# Designing a minibinder for a DUF4154 domain-containing protein

The target is a DUF4154 domain-containing protein from unclassified Acidobacteriota.

Target sequence: MVLAILLGPLPLPAQKSTAPEYLAKANYLANFPGFVEWPPDALPSGQASFLVCVFGDFSFGTSLAESTRGATVDSRRLEIRWVHKAQELTACQIVFVSRSERKRYNLALDAVRSRMVLTVGETPEFLDAGGILSFSEQKGTMQFDVNLQAAKKARLKISSRLLALARRVVNQTEAAKS

Starting binder: MDDRPAIRLVRSMLELEKAKARFAAEQGATKEELREMRERLREKFSRMKRRAETESLRRAIERAAREFEEEIAKYLQ

The predicted pose of the binder on its target:
């Protein structure tokens, strides 16, 4: 009867996700591709899209699609994909891992460890697990932290212009080793 | 070398923070809550300005900070 309608647009939770924090996160995600250099071999041959994937609860509603509408990265259309299985993350260039996945950070990060993927979370534990970037919010002020060593391990170069906008850049563990 | 993407991001941050301040005022935020918001944004812009490596990005951050101050002042009288 209405099954075809239900299969087309899997319901994005549009009405709940316009909370100011997720609007801010959507705007950041839409802008991150301009600050990160993926190596030339990072995208699979034949992949026409630059994929921004959301793993776990999709709290953005329409804001992520709206913030990325018409965007391209190196002539590839930027496409948003809601992903439910870690195995599907291998095609993504950016993966946002929702806080709903706190028990599965290692699963998500292991799935993309060799894939030159910008991993973005929203909890401090995400960086501790080996993620590259994590949003933080204190009393309505959105900020983000970057683990620059994790970015290097993923072979991603993050522009100093983005790092200047971060709350905290973790890069000191190597120096403390001596 | 090209600061335009970073300047666009700073402008986007500014517009979001202005909208958040306006919404908070419309929802009845107290003047003390608005002053706390102002202080947090001052700290955020100051940190970004200190880390900016180019004069053009520093100026864009300074401009954004000033514009936010002007916006929130409307709600503080």
């Amino acid at each position: 009867m209405v099954l075809a309608i239900l299969l087309g647009p899997l319901p994005l939770p549009a009405q709940k996700s316009t909370a100011p924090e997720y609007l801010a996160k959507a705007n950041y995600l839409a802008n991150f591709p301009g600050f990160v250099e993926w190596p030339p071999d990072a995208l699979p041959s034949g992949q026409a899209s630059f994929l921004v994937c959301v793993f776990g609860d999709f709290s953005f509603g329409t804001s992520l699609a709206e913030s990325t509408r018409g965007a391209t990265v190196d002539s590839r259309r930027l496409e948003i994909r809601w992903v439910h299985k870690a195995q599907e993350l291998t095609a993504c260039q950016i993966v946002f891992v929702s806080r709903s996945e706190r028990k599965r950070y290692n699963l998500a990060l292991d799935a993309v460890r060799s894939r030159m993927v910008l991993t973005v979370g929203e909890t401090p534990e995400f960086l501790d697990a080996g993620g590259i970037l994590s949003f933080s919010e204190q009393k309505g002020t959105m900020q983000f932290d970057v683990n620059l060593q994790a970015a290097k391990k993923a072979r991603l170069k993050i522009s100093s212009r983005l790092l200047a906008l971060a709350r905290r850049v973790v890069n000191q563990t190597e120096a403390a080793k001596s | 070398m090209d600061d335009r993407p970073a300047i666009r991001l700073v402008r986007s941050m500014l517009e979001l923070e202005k909208a958040k301040a306006r919404f908070a005022a419309e929802q009845g935020a107290t003047k003390e809550e608005l002053r706390e918001m102002r202080e947090r944004l001052r700290e955020k812009f100051s940190r970004m300005k200190r880390r900016a490596e180019t004069e053009s990005l520093r100026r864009a951050i300074e401009r954004a900070a000033r514009e936010f101050e002007e916006e929130i002042a409307k709600y503080l009288q």

All structures and binding outcomes here are predictions, with no measured affinities behind them.

## 1. E17K

Glu17, on the binder's first helix, only grazes the target's Met142. What happens when its charge is reversed?

Prediction: The mutant scores far below the starting design, which remains the reference, the best design so far. No reliable bound arrangement emerges, so contacts cannot explain the drop. A positive charge may be unwelcome here.

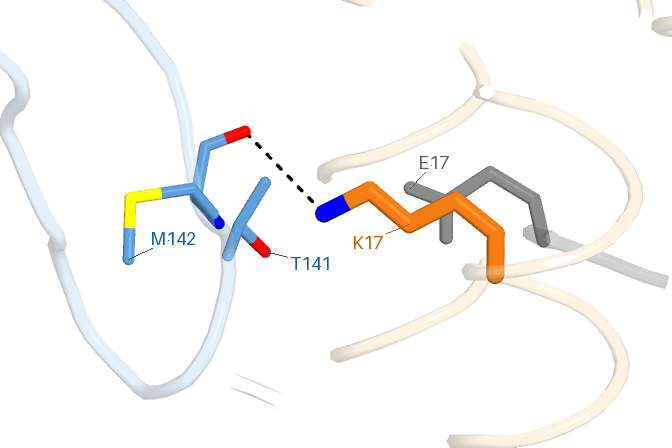
E17K beside target Thr141 and Met142, with the old side chain gray, the new one orange and target residues blue. These views use one predicted model apiece and draw its polar contacts as dashes; the description keeps to bonds found in a majority of the models.

## 2. K44M

Lys44, on the binder's second helix, hydrogen-bonds to the backbone of target Met142. How does methionine, similarly long but uncharged, compare?

Prediction: Predicted affinity rises sharply, and this mutant becomes the reference. Met44 lies against target Gln143, while binder Glu17 gains contact with target Thr141 and binder Leu16 loses target Leu23. Shielding lysine's charge from water probably costs more than its hydrogen bond repays.

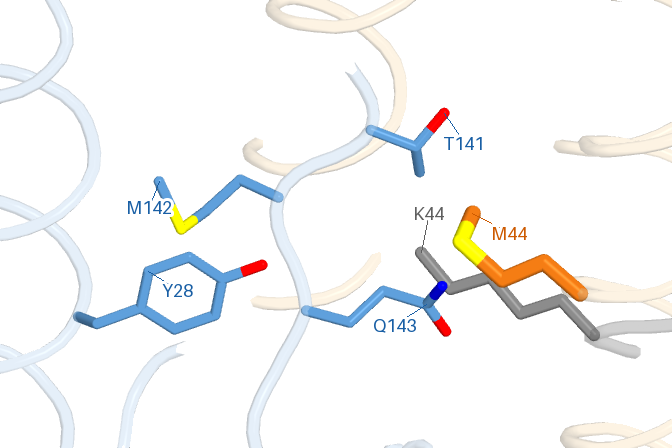
K44M with target Tyr28, Thr141, Met142 and Gln143.

## 3. L9M

Leu9, on the binder's first helix, nestles among the target's Tyr28, Phe35 and Leu165. Does a more flexible hydrophobic side chain make a difference?

Prediction: The mutant scores about level with the reference, so Leu9 stays. Met9 keeps those partners and also reaches target Phe32 and Leu162. Both residues seem to suit this oily patch, and touching more neighbors need not improve a design.

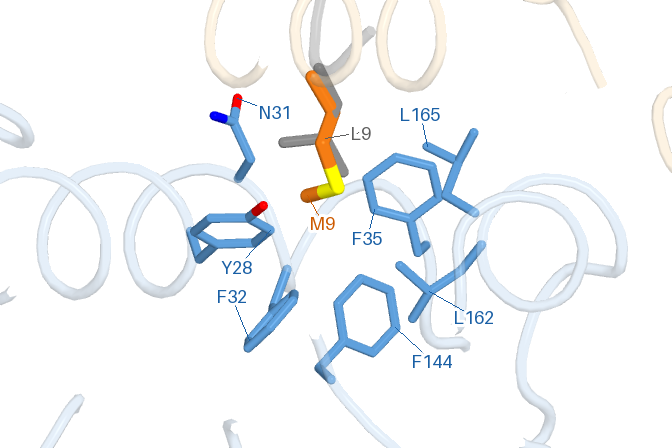
L9M among target Tyr28, Phe32, Phe35, Leu162 and Leu165.

## 4. L16Y

Farther along the same helix, Leu16 makes only light contact with target Ala24 and Met142. What does a tyrosine do here?

Prediction: This mutant is predicted to bind more tightly and takes over as the reference. Tyr16 rests against the target's Pro20, Glu21, Ala24 and Met142 and hydrogen-bonds to its Glu137. The ring likely fills space between a target helix and the nearby strands, placing its hydroxyl within reach of the carboxylate.

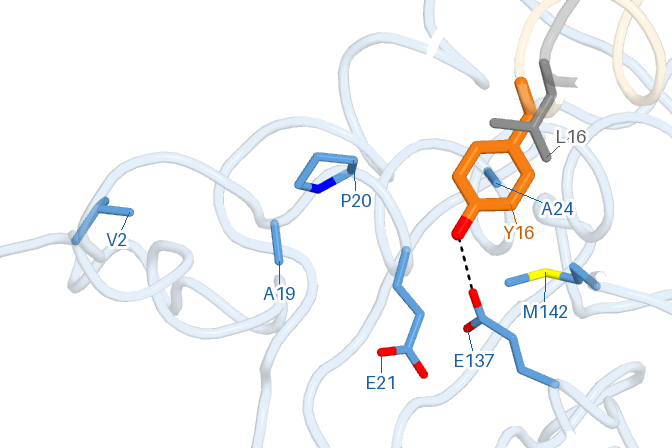
L16Y with target Pro20, Glu21, Ala24, Glu137 and Met142.

## 5. M48W

Met48, on the binder's second helix, leans on target Leu165. How does the much larger tryptophan fare?

Prediction: Predicted affinity falls, and the swap is dropped. Trp48 still touches Leu165 and adds a hydrogen bond to its backbone. However, binder Glu17 loses target Thr141 and Met142, and binder Lys20 loses its salt bridge to target Glu137. The bulky ring may shift the binder, disturbing distant contacts.

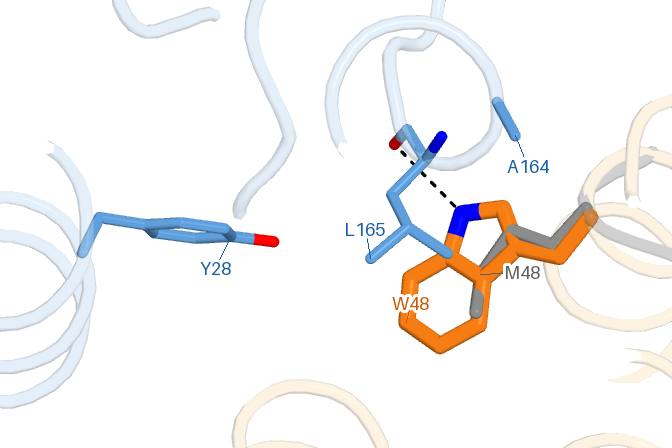
M48W near target Tyr28, Ala164 and Leu165, with the old binder overlaid on the new pose.

## 6. S12D/E17A/R40S/M48I

Binder Ser12 brushes target Asn27, and binder Glu17 touches target Thr141 and bonds to the Met142 backbone. On the binder's second helix, Arg40 lies along target Lys139 and bonds to its backbone, while Met48 meets target Leu165. What comes of changing all four?

Prediction: The mutant is expected to be a stronger binder, and all four swaps enter the reference. Asp12 contacts target Asn27 and Tyr28 and hydrogen-bonds to Asn31. Ser40 still touches Lys139 and bonds to target Thr141 and the Gln138 backbone. Ala17 skims target Gly140, and Ile48 keeps Leu165.

Binder Tyr16 also gains packing, though binder Val10, Met13 and Lys20 give up contacts. The new hydrogen bonds from short polar side chains may help, but no single swap can take the credit.

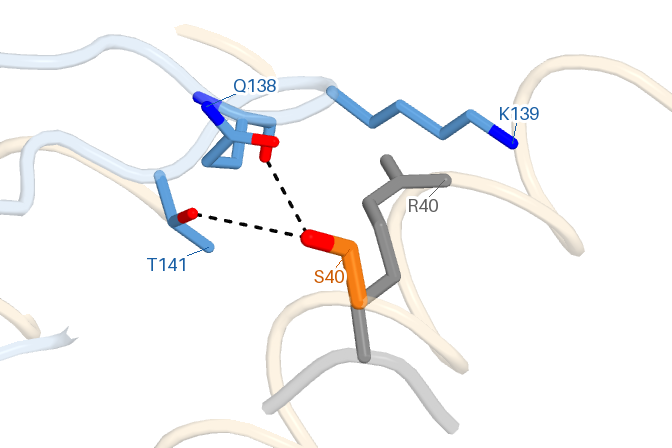
R40S beside target Gln138, Lys139 and Thr141.

## 7. A17E/S40R/L41N/M44K

Binder Ala17 skims target Gly140, and binder Ser40 bonds to target Gln138 and Thr141. The binder's Leu41 and Met44 both cover Thr141, with Met44 also reaching target Gln143. What if three starting residues return and position 41 turns polar?

Prediction: The mutant scores far below the reference and is set aside. Arg40 bonds to the target's Lys139 backbone in place of serine's partners, Glu17 and Asn41 make only faint contact, and Lys44 keeps methionine's neighbors. A penalty for charge at 44 would agree with mutant 2, although the other swaps may contribute.

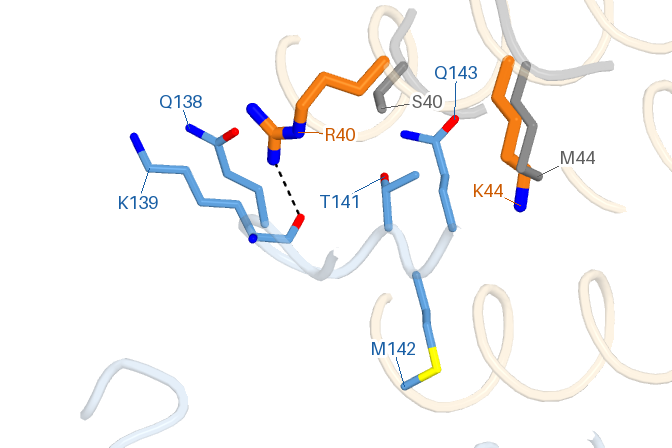
S40R and M44K with target Gln138, Lys139, Thr141 and Gln143.

## 8. L9Q/K20L/M44I/E53K

Binder Leu9 sits in the target's hydrophobic patch, Lys20 pairs with target Glu137, and Met44 covers target Thr141 and Gln143. Glu53, in a binder loop, hydrogen-bonds to target Ser160. How does the design respond when all four change?

Prediction: Predicted affinity falls steeply, and the reference stands. The mutant cannot be placed on the target with confidence, so its contacts are unknown. A polar glutamine in the oily patch and the removal of a salt bridge are plausible causes, neither tested alone.

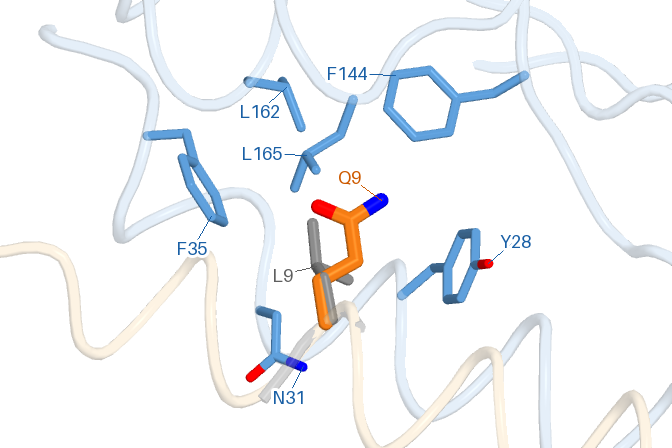
L9Q near target Tyr28, Asn31, Phe35 and Leu165, with the mutant overlaid on the earlier design's pose.

## 9. D2P

Asp2, at the binder's N-terminal end, hydrogen-bonds through its backbone to target Arg161. Does a rigid proline matter here?

Prediction: Predicted affinity is essentially unchanged, and Asp2 is kept. Pro2 only brushes Arg161, suggesting that this peripheral hydrogen bond contributes little.

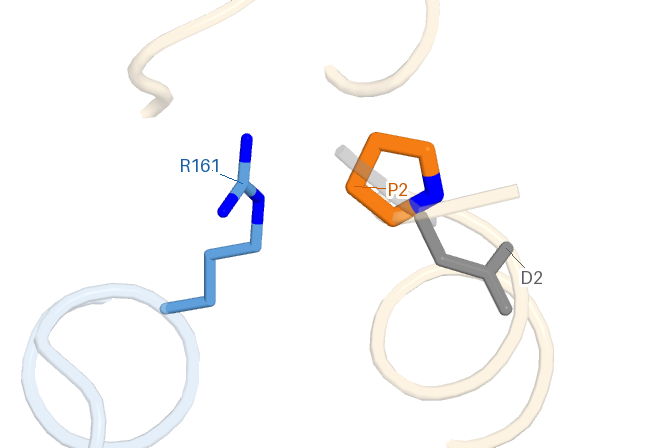
D2P next to target Arg161.

## 10. M13L/A19H/S40W/R47T

Binder Met13 lightly touches target Tyr28, Met142, Phe144 and Leu165, and binder Ala19 meets target Pro20. On the second helix, Ser40 bonds to target Gln138 and Thr141, while Arg47 bonds to target Gln143 and lies against Arg167. What does this reshuffling of sizes bring?

Prediction: The mutant is predicted to bind much more weakly and is not kept. Leu13 remains loosely engaged, and His19 retains Pro20. Trp40 keeps the Gln138 bond but loses the one to Thr141, and Thr47 finds no lasting partner. Lost hydrogen bonds along the second helix may be responsible, though the swaps cannot be separated.

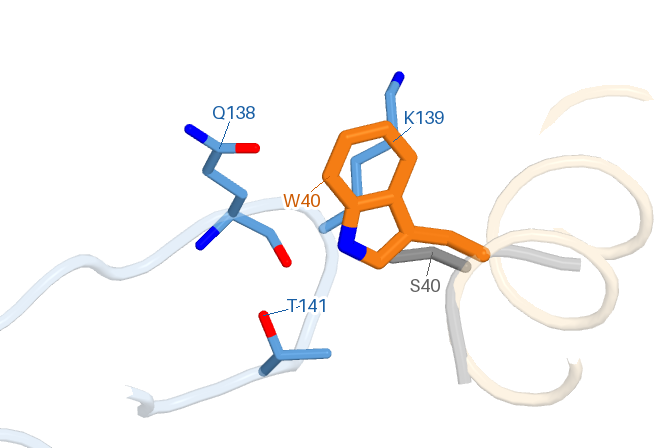
S40W with target Gln138, Lys139 and Thr141, with the old binder overlaid on the new pose.

## 11. Y16W

Binder Tyr16 spans the target's surface from Pro20 to Met142 and hydrogen-bonds to its Glu137. How does a larger aromatic ring compare?

Prediction: The mutant scores below the reference, so tyrosine stays. Trp16 keeps most neighbors and adds target Ala19, but loses target Glu137 and Gly140. Since leucine also trails tyrosine, the position appears to favor a ring with a well-placed hydroxyl over hydrophobic bulk alone.

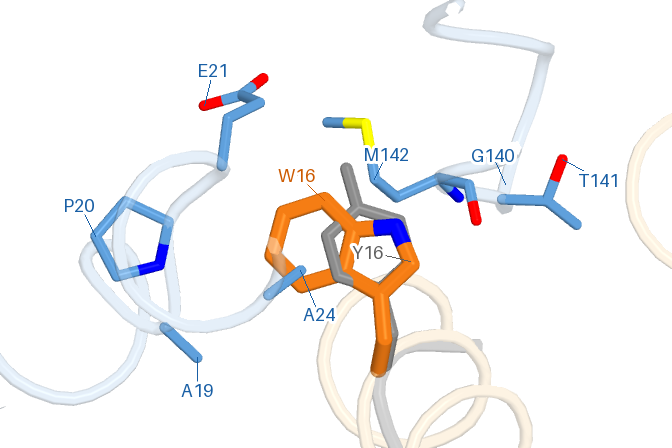
Y16W among target Ala19, Pro20, Glu21, Ala24, Thr141 and Met142.

## 12. L9A/M13F/L41W/E53M

Binder Leu9 contacts target Tyr28, Asn31, Phe35 and Leu165, with binder Met13 loosely alongside. Binder Leu41 covers target Thr141, and binder Glu53 bonds to target Ser160. What happens when position 9 shrinks, 13 and 41 grow, and 53 loses its charge?

Prediction: A much weaker binder is expected, and the reference holds. Ala9 reaches only Phe35, although Phe13 settles against Tyr28 and Leu165. Trp41 adds a bond to the target's Gly140 backbone, while Met53 touches Ser160 without bonding. Binder Tyr16 also loses some packing. Added bulk elsewhere may be unable to replace leucine's fit, but that swap is not isolated.

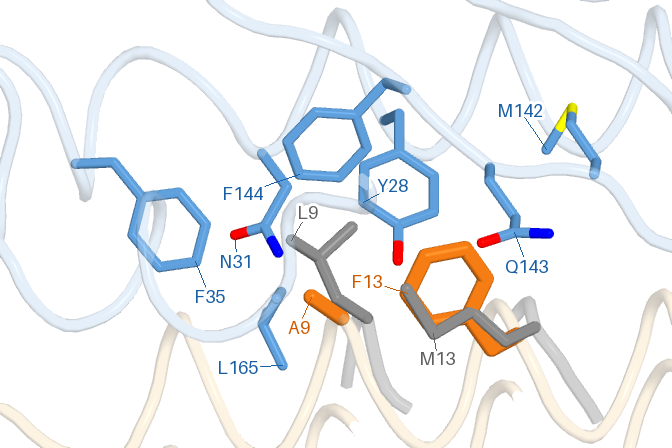
L9A and M13F with target Tyr28, Asn31, Phe35 and Leu165.

## 13. Y16L/S40R/L41V/I48M

The binder's Tyr16 bonds to target Glu137, and its Ser40 to target Gln138 and Thr141. Its Leu41 and Ile48 rest on target Thr141 and Leu165, respectively. Where do three reversions and a smaller residue at 41 lead?

Prediction: Predicted affinity falls a long way, and none of the swaps is retained. Leu16 holds only target Pro20 and Met142, and Arg40 touches target Lys139 without hydrogen bonds. Val41 and Met48 keep the same partners. Losing tyrosine probably explains part of the drop, in line with mutant 4.

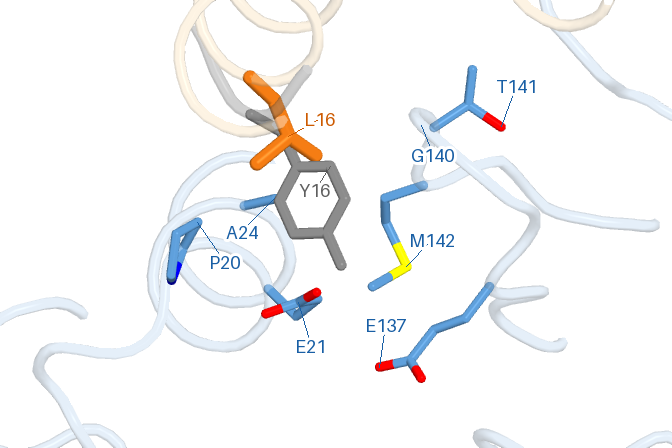
Y16L with target Pro20, Glu21, Ala24, Glu137 and Met142.

## 14. D3Y/A19I/K20Y/R47M

Binder Asp3 and Lys20 form salt bridges with target Arg161 and Glu137, respectively. Binder Ala19 meets target Pro20, and binder Arg47 engages target Gln143 and Arg167. How do sizable uncharged side chains perform in their places?

Prediction: This mutant is predicted to bind more weakly, leaving the reference in place. Tyr3 lies against Arg161, Ile19 against Pro20, Tyr20 against target Lys139 and Gly140, and Met47 against Arg167. Both salt bridges and the Gln143 hydrogen bond are gone, and packing apparently does not make up for them.

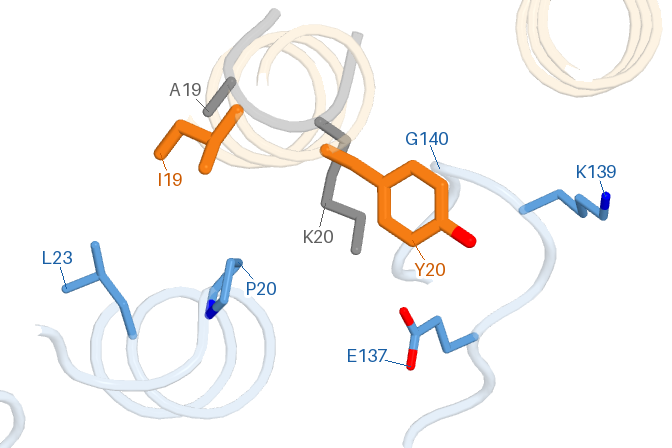
K20Y and A19I near target Pro20, Glu137, Lys139 and Gly140.

## 15. E36D

Glu36, on the binder's second helix, just reaches target Lys139. What is the effect of shortening it while keeping the charge?

Prediction: The two designs score about the same, and Glu36 remains. Asp36 is just as loosely engaged with Lys139, so length seems to matter little at this edge.

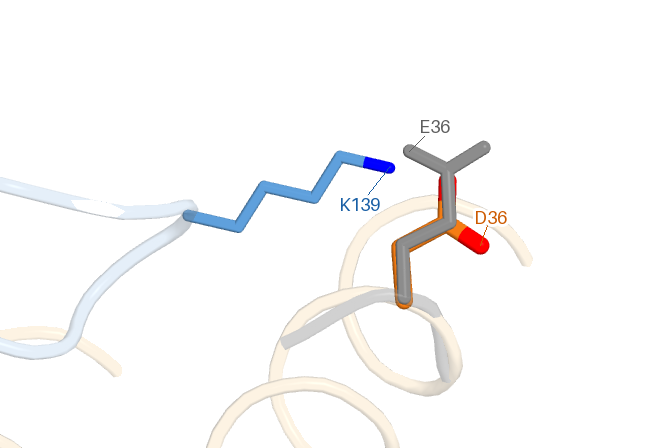
E36D beside target Lys139.

## 16. D12S/M37Y/M44W/R47M

Binder Asp12 bonds to target Asn31 and touches Asn27 and Tyr28, while binder Met37 grazes target Lys139 and Gly140. The binder's Met44 covers target Thr141 and Gln143, and its Arg47 engages target Gln143 and Arg167. What follows from removing two charges and adding two aromatic residues?

Prediction: The mutant is expected to be a weaker binder and is not adopted. Ser12 retains only Tyr28, while Tyr37 bonds to the Gly140 backbone. Trp44 keeps Gln143 but trades Thr141 for target Leu165 and Arg167, and Met47 has no stable contact. The lost polar interactions may outweigh the new packing.

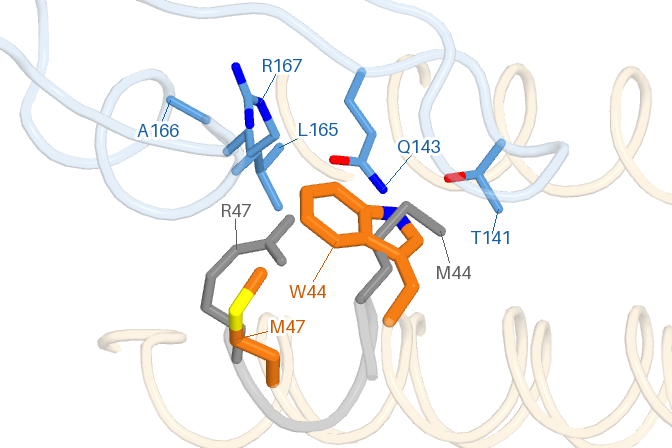
M44W and R47M with target Thr141, Gln143, Leu165 and Arg167.

## What does this target want from a binder?

The best design is mutant 6, which carries S12D/L16Y/E17A/R40S/K44M/M48I. It has a confidently modelled interface and is predicted to bind far more tightly than the start.

Final binder: MDDRPAIRLVRDMLEYAKAKARFAAEQGATKEELREMRESLREMFSRIKRRAETESLRRAIERAAREFEEEIAKYLQ

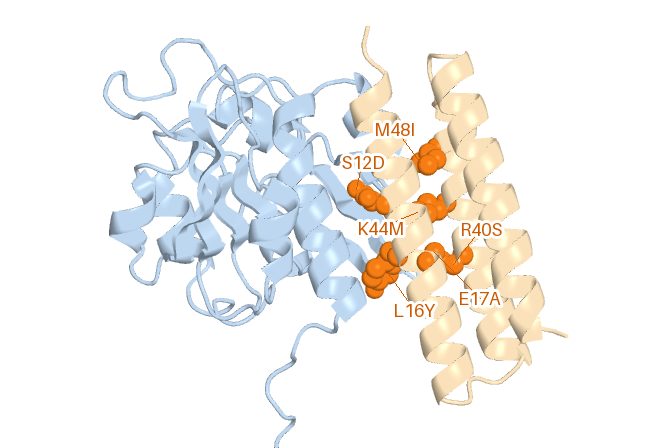
The final complex, with the target pale blue, the binder pale orange and side chains that differ from the start as orange spheres.

The predictions most clearly favor two binder residues tested alone: tyrosine at 16, bridging the target's helix and strands while bonding to its Glu137, and methionine rather than lysine at 44, over target Thr141 and Gln143. At binder position 9, either leucine or methionine suits the patch formed by target Tyr28, Phe35 and Leu165.

Combined swaps give less certain support to Asp12 facing target Asn31, a small polar Ser40 beside target Gln138 and Thr141, and moderately sized hydrophobic residues at 41 and 48. They also favor keeping the binder's charged Asp3, Lys20, Arg47 and Glu53, which pair with the target's Arg161, Glu137, Gln143 and Ser160, respectively.

The predictions argue against lysine at binder positions 17 and 44, tryptophan at 16 and 48, and broadly trading polar contacts for bulk. The peripheral swaps at 2 and 36 make little difference.